Scientist: The target is a DUF3887 domain-containing protein from Alphaproteobacteria.

Target sequence: MKLTPLALTLLALPAASFALDMKAAEASVDADIKAKLTPSIIEAIKAQNTAHASLDAAGIKKLDDQWKSEVTSASKPLINKVLGNPVSTELKKIQQSSGGKYIEIFVTDNKGLNVGQTGLTSDYWQGDEAKFTKVFPTPGTHSEAPEFDESAQAFVGEVDGTILDAGKAIGTYTVKVNAE

Starting minibinder: PPLYTDDQLTAMQFRAFKEWKAAIAEGSRSAQRAARIHLDQMRAIAREFDRNRVARGGKPKKRQ

Computed backbone of the complex, before any changes:
Amino acid sequence: MKLTPLALTLLALPAASFALDMKAAEASVDADIKAKLTPSIIEAIKAQNTAHASLDAAGIKKLDDQWKSEVTSASKPLINKVLGNPVSTELKKIQQSSGGKYIEIFVTDNKGLNVGQTGLTSDYWQGDEAKFTKVFPTPGTHSEAPEFDESAQAFVGEVDGTILDAGKAIGTYTVKVNAE
Amino acid sequence: PPLYTDDQLTAMQFRAFKEWKAAIAEGSRSAQRAARIHLDQMRAIAREFDRNRVARGGKPKKRQ
């Protein structure tokens, strides 16, 4: 390729400027999260899988619409129930012990509905997004390149993975990682 | 074809972000303000590219 000053500027900017290596982050985050998912977190995910076993697409949409409505409302009963639950408390401990590395953590059930989370999300349901579909039900990890997060005032990458219990996929995790 | 790729738009924003962080470290209030305006301009450019992609039949991209 012949490089002009303008073409060199365009080619010199791509993703290599980040300190965070997303492939390495997938492996290290997956190992760290799986080591820290307590039996109480695993049991809570399975309990929600059972409670939601009969939930259909219309029921999922109703819950997700309720959540989205609550984001901008003074009254937040569903949001507060989830953010205040024992899983969310445990995830906040994991986040706080990360030395600022983990900006956000949440886990979903087998339908992609949040079970616990460290902070407010725009959606309750993750089931139509890559963070869920890439890692459930087929076990694996997935990542997204860093982008600016206005709430964190930082560039943040994403790592997603399957949560297994005795080899069975029961849900997913998502971790937002500081890219600096 | 679009003027910038998604990776280039991300790199433009990250470069402006690093300049903003450096201005904070310098302690100059005017440098901080100027650098933050630049970061917000780069973010606005990225949002404009997202709108143009949707207008051409592409999928919306969620941005924080």

All structures and binding effects here are computed predictions, not measurements.

What is the expected outcome of K18R/K61G in the binder?

Colleague: Binding is likely comparable to the start. Neither Arg18 in the first helix nor a flexible Gly61 in the tail loop gives the binder the reliable pose it lacks. The start remains the template.

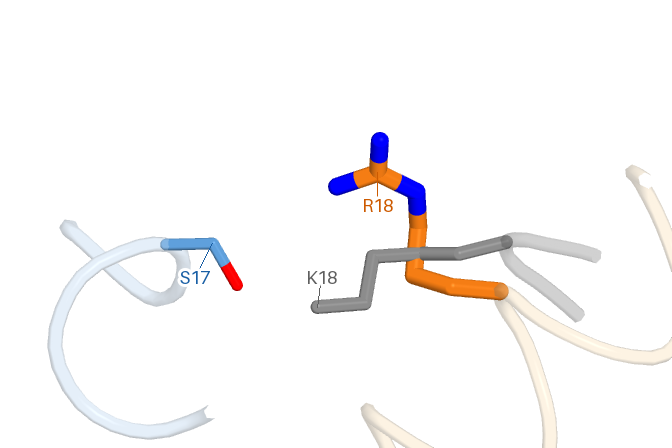
K18R near target Ser17, with the old side chain gray, the new one orange and target residues blue. Throughout, dashed lines are the polar contacts of just the one model drawn; only those that persist from model to model count as bonds in the text.

Scientist: What does Q13M/F14M do to engagement?

Colleague: Probably nothing. Even with these flexible, hydrophobic side chains in the first helix, the docking stays uncertain, so the template is unchanged.

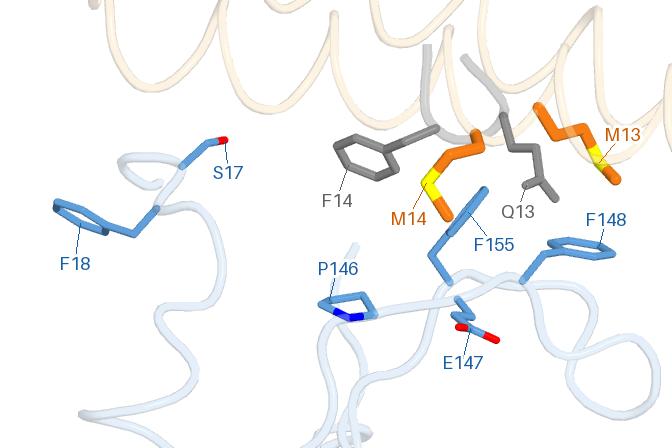
Q13M/F14M with target Phe18, Glu147, Phe148 and Phe155.

Scientist: How does T10S/E19R compare?

Colleague: It probably outperforms the template by far, and replaces it. A defined pose appears, with Ser10 in the first helix resting against target Pro146 and hydrogen-bonding to its backbone. Arg19, in the same helix, has no lasting contact, though its positive charge may suit this acidic surface. Either swap could be responsible.

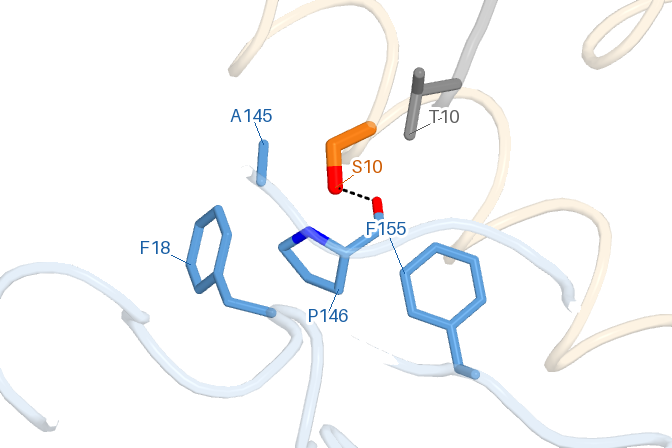
T10S with target Ala145, Pro146 and Phe155.

Scientist: What do you expect from I24R/K59V?

Colleague: Likely improved binding, making this the new template. Arg24 in the first helix grazes target Gln153, where isoleucine had no consistent contact. Tail position 59 trades a hydrogen bond to the target's Asp128 backbone for valine packing against Glu129 and Ala130. Binder Lys21 also gains a salt bridge to target Glu180, and Pro60 a backbone hydrogen bond to target Ala130. These gains may outweigh losses such as binder Lys62's salt bridge.

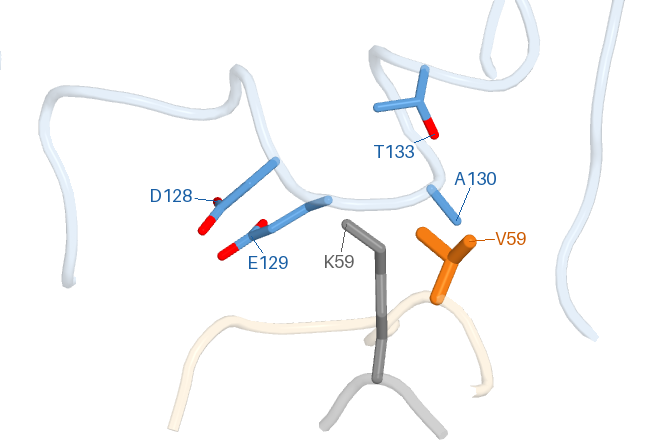
K59V with target Asp128, Glu129 and Ala130.

Scientist: And the consequence of S10V/K18R?

Colleague: Probably much weaker engagement, so the template stays. Val10 touches target Pro146 and Phe155 but has no hydroxyl for serine's hydrogen bond, a plausible cost. Binder residue 18 only skims the target as either lysine or arginine.

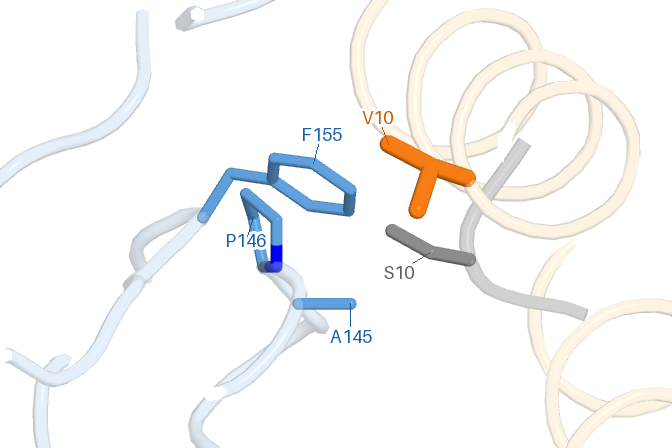
S10V with target Ala145, Pro146 and Phe155.

Scientist: How does F14L/R63M fare?

Colleague: It probably underperforms the template badly. Binder Phe14 lies against target Phe18, Ala19, Phe155 and Glu180, while the smaller leucine keeps only Phe155. In the tail, Arg63 forms salt bridges with target Asp64, Asp123 and Asp128 and leans on Trp125. Neutral methionine merely brushes the surface. Both losses could matter.

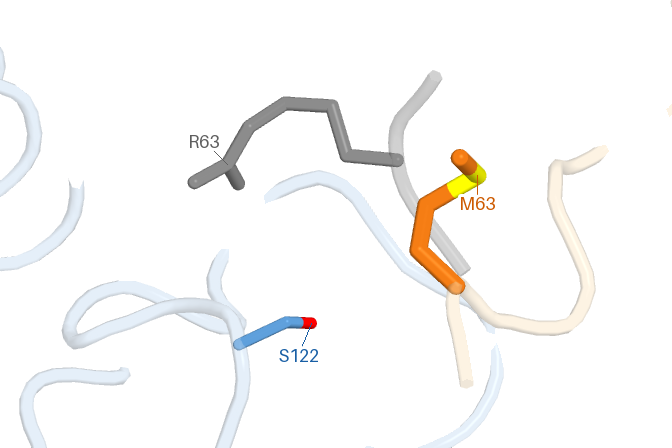
R63M near target Ser122, with the old binder laid onto the new pose.

Scientist: What is the outlook for S10I/F14Y?

Colleague: Binding is likely to be severely impaired. Ile10 adds contact with target Phe155 but, like valine, loses the hydrogen bond. Tyr14 retains target Phe18 and Phe155 while giving up Ala19 and Glu180, so its hydroxyl may fit poorly.

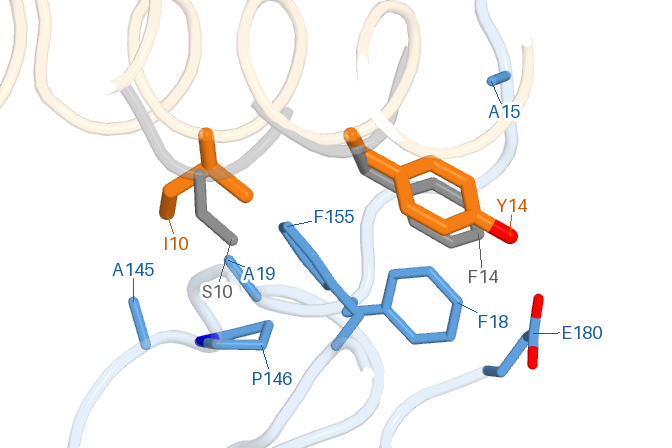
S10I/F14Y with target Phe18, Pro146, Phe155 and Glu180.

Scientist: What happens with W20N/R63N?

Colleague: Probably weaker engagement. Trp20 in the first helix covers target Phe148, which the small, polar asparagine no longer reaches. Asn63 loses arginine's salt bridges. The pose shifts, bringing binder Gln13 and Met42 against Phe148, apparently without making up the loss.

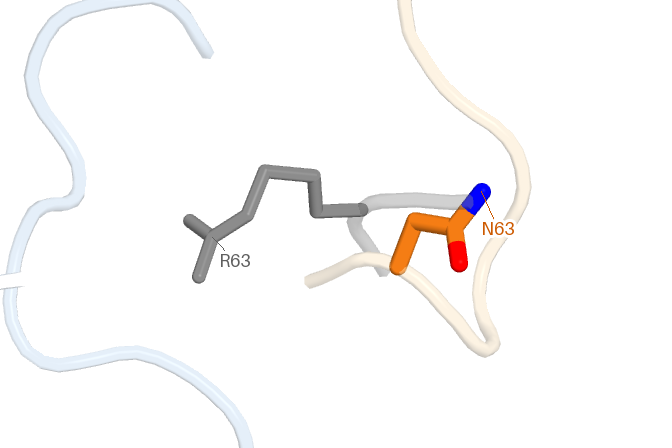
R63N, with the old binder laid onto the new pose and no target residue close enough to draw.

Scientist: How does F14R/K61P compare?

Colleague: It probably falls far below the template, and no reliable pose remains. Arg14 puts a charge where phenylalanine meets the target's aromatic rings. Proline restricts the tail, where Lys61 touches target Glu144 and hydrogen-bonds through its backbone to Lys131. Either could upset docking.

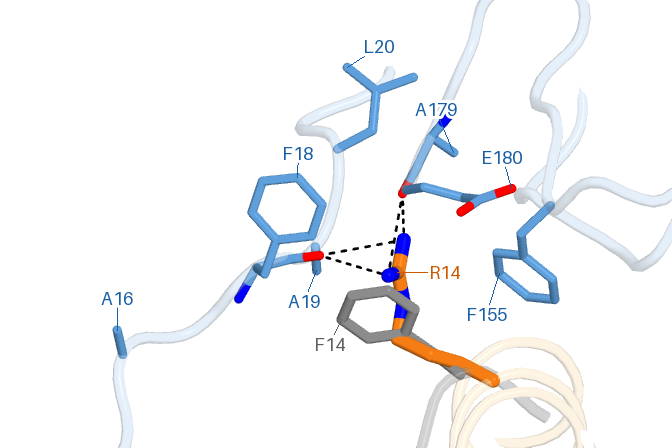
F14R with target Phe18, Ala19, Phe155 and Glu180.

Scientist: What about K62D/R63Y?

Colleague: Likely much poorer binding, again with uncertain docking. The template's Lys62 hydrogen-bonds to target Ser122, and its Arg63 pairs with the target's aspartates. Removing both positive charges and adding a negative one presumably suits that acidic patch badly.

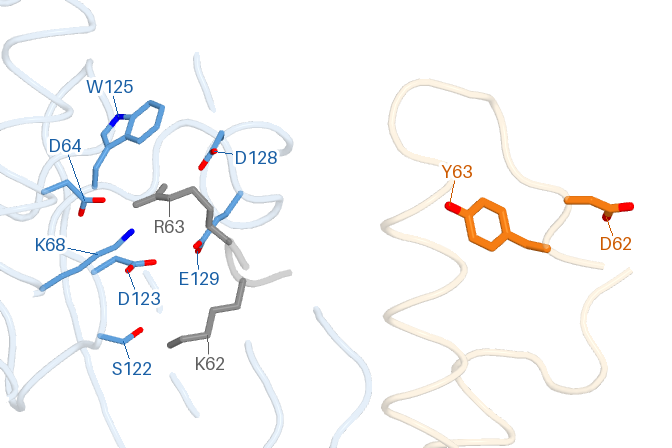
K62D/R63Y laid onto the earlier pose, with target Ser122, Asp123, Trp125 and Asp128.

Scientist: What would F14V/R43Y do?

Colleague: Engagement is probably far weaker, with no settled pose. Valine is likely too short to replace the binder's Phe14 ring. Arg43, in the second helix, lies against target Phe148 and forms a salt bridge with Glu150 that tyrosine cannot make.

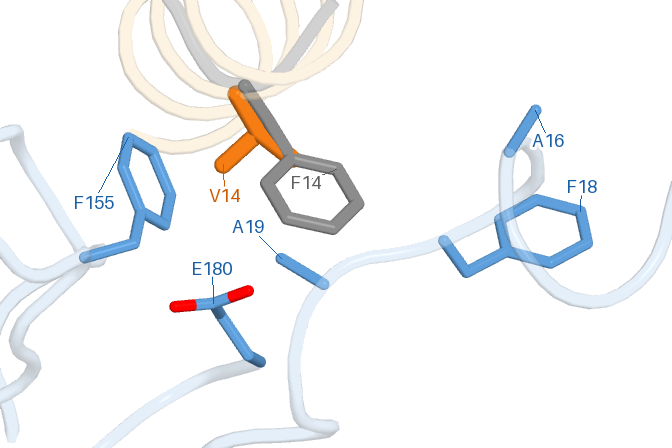
F14V laid onto the earlier pose, with target Phe18, Phe155 and Glu180.

Scientist: How does Q13S/F49L fare?

Colleague: It probably outperforms the template, and both swaps carry forward. Ser13 keeps contact with target Phe155 but loses glutamine's contact with Glu147 and hydrogen bond to the Phe148 backbone. Leu49, in the second helix, meets Glu147, whereas phenylalanine had no lasting partner.

Smaller side chains may let the helices settle differently. In the shifted pose, binder Trp20 and Arg24 engage target Gln153, Met42 reaches target Phe148, and Asp6 no longer sits near the like-charged target Glu144. The tail also rearranges, pairing Lys62 with target Asp123, Asp128 and Glu129, and Arg63 with target Glu147.

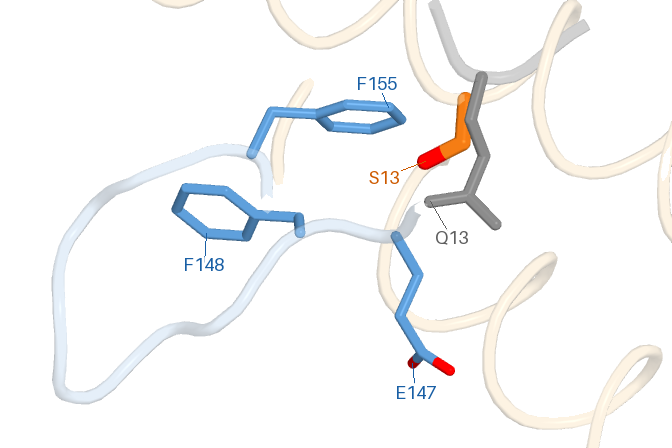
Q13S with target Glu147, Phe148 and Phe155.

Scientist: What do you expect from F17Y/K21R?

Colleague: Likely comparable binding, so the template stays. In the first helix, Tyr17 preserves phenylalanine's contacts with target Phe148, Ala154, Phe155 and Glu180, adding a hydrogen bond to Glu180. Arg21 keeps lysine's salt bridge to that glutamate but not its packing. The chemistry is largely conserved.

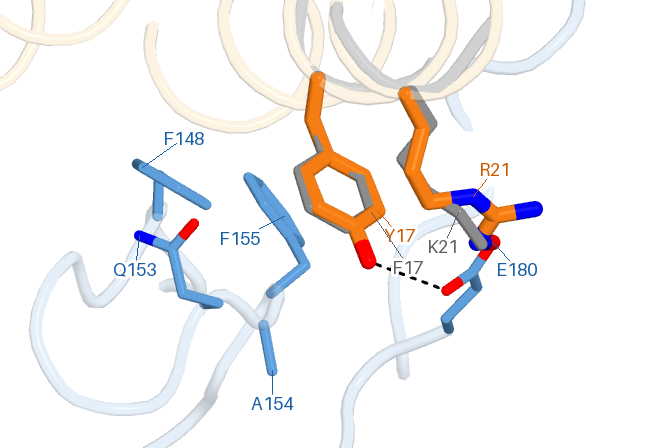
F17Y/K21R with target Phe148, Phe155 and Glu180, the old binder laid onto the new pose.

Scientist: And F17H/R63E?

Colleague: Probably much weaker engagement. His17 also hydrogen-bonds to target Glu180, but its smaller, more polar ring loses Ala154. Glu63 exchanges the salt bridge to target Glu147 for a backbone hydrogen bond to Ser122, bringing negative charge to an acidic surface. Both may contribute.

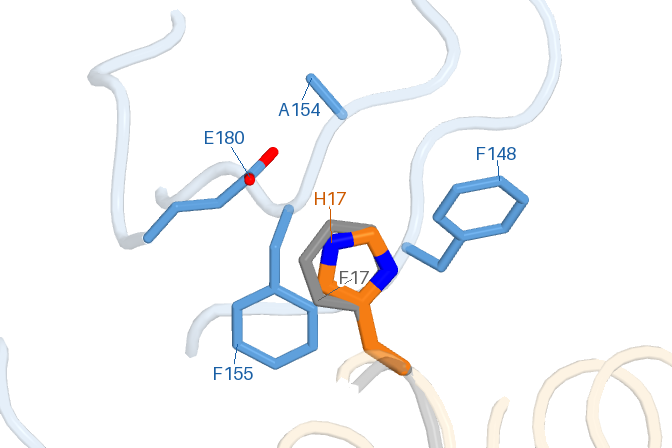
F17H with target Phe148, Ala154, Phe155 and Glu180, the old binder laid onto the new pose.

Scientist: How does L49W/K62R compare?

Colleague: It probably underperforms by a wide margin. Trp49 spreads beyond target Glu147 onto Ala145 and Pro146, and the pose shifts. Binder Ser10 loses its packing against Pro146, perhaps through crowding. Arg62, though still positive, loses lysine's salt bridges and only grazes target Glu129.

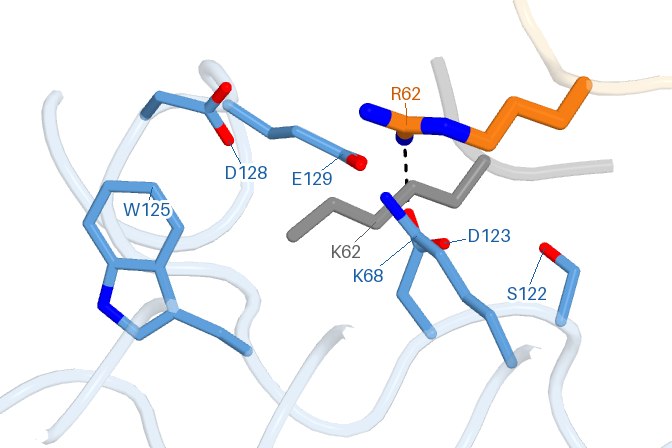
K62R with target Asp123, Asp128 and Glu129.

Scientist: Which design is best overall?

Colleague: The template carrying T10S/Q13S/E19R/I24R/F49L/K59V, which has a confident modelled interface and is predicted to bind far better than the start.

Final sequence: PPLYTDDQLSAMSFRAFKRWKAARAEGSRSAQRAARIHLDQMRAIARELDRNRVARGGVPKKRQ

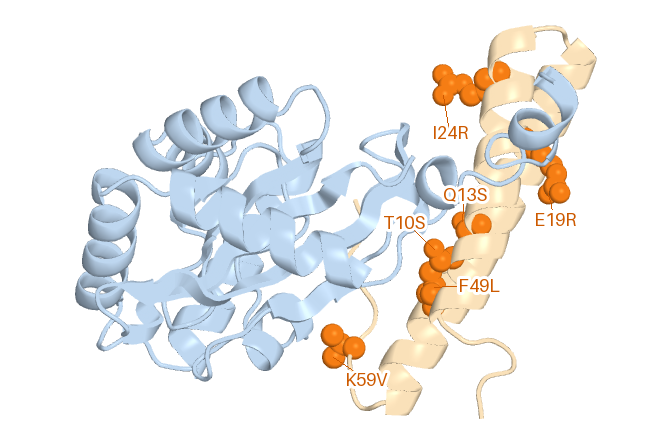
The final complex, target pale blue and binder pale orange, with side chains that differ from the start as orange spheres.

Scientist: What does this target want from a binder?

Colleague: The predictions favor aromatic rings at binder positions 14, 17 and 20, covering target Phe148 and Phe155: phenylalanine at 14, phenylalanine or tyrosine at 17, and tryptophan at 20. Leu39 and Met42 add hydrophobic cover from the second helix. Alongside, they favor a small hydrogen-bond donor at 10 for the target's Pro146 backbone, with compact Ser13 and Leu49.

Around that core, they favor positive charges facing the target's acids: binder Lys21 toward Glu180, Arg43 toward Glu150, Arg53, Lys61 and Arg63 around Glu147, and Lys62 toward Asp123, Asp128 and Glu129.

They disfavor hydrophobic branching at 10, replacing Phe14, tryptophan at 49, and neutral or acidic residues at 63. Even arginine at 62 is suspect. Because the swaps come in pairs, each preference remains an inference.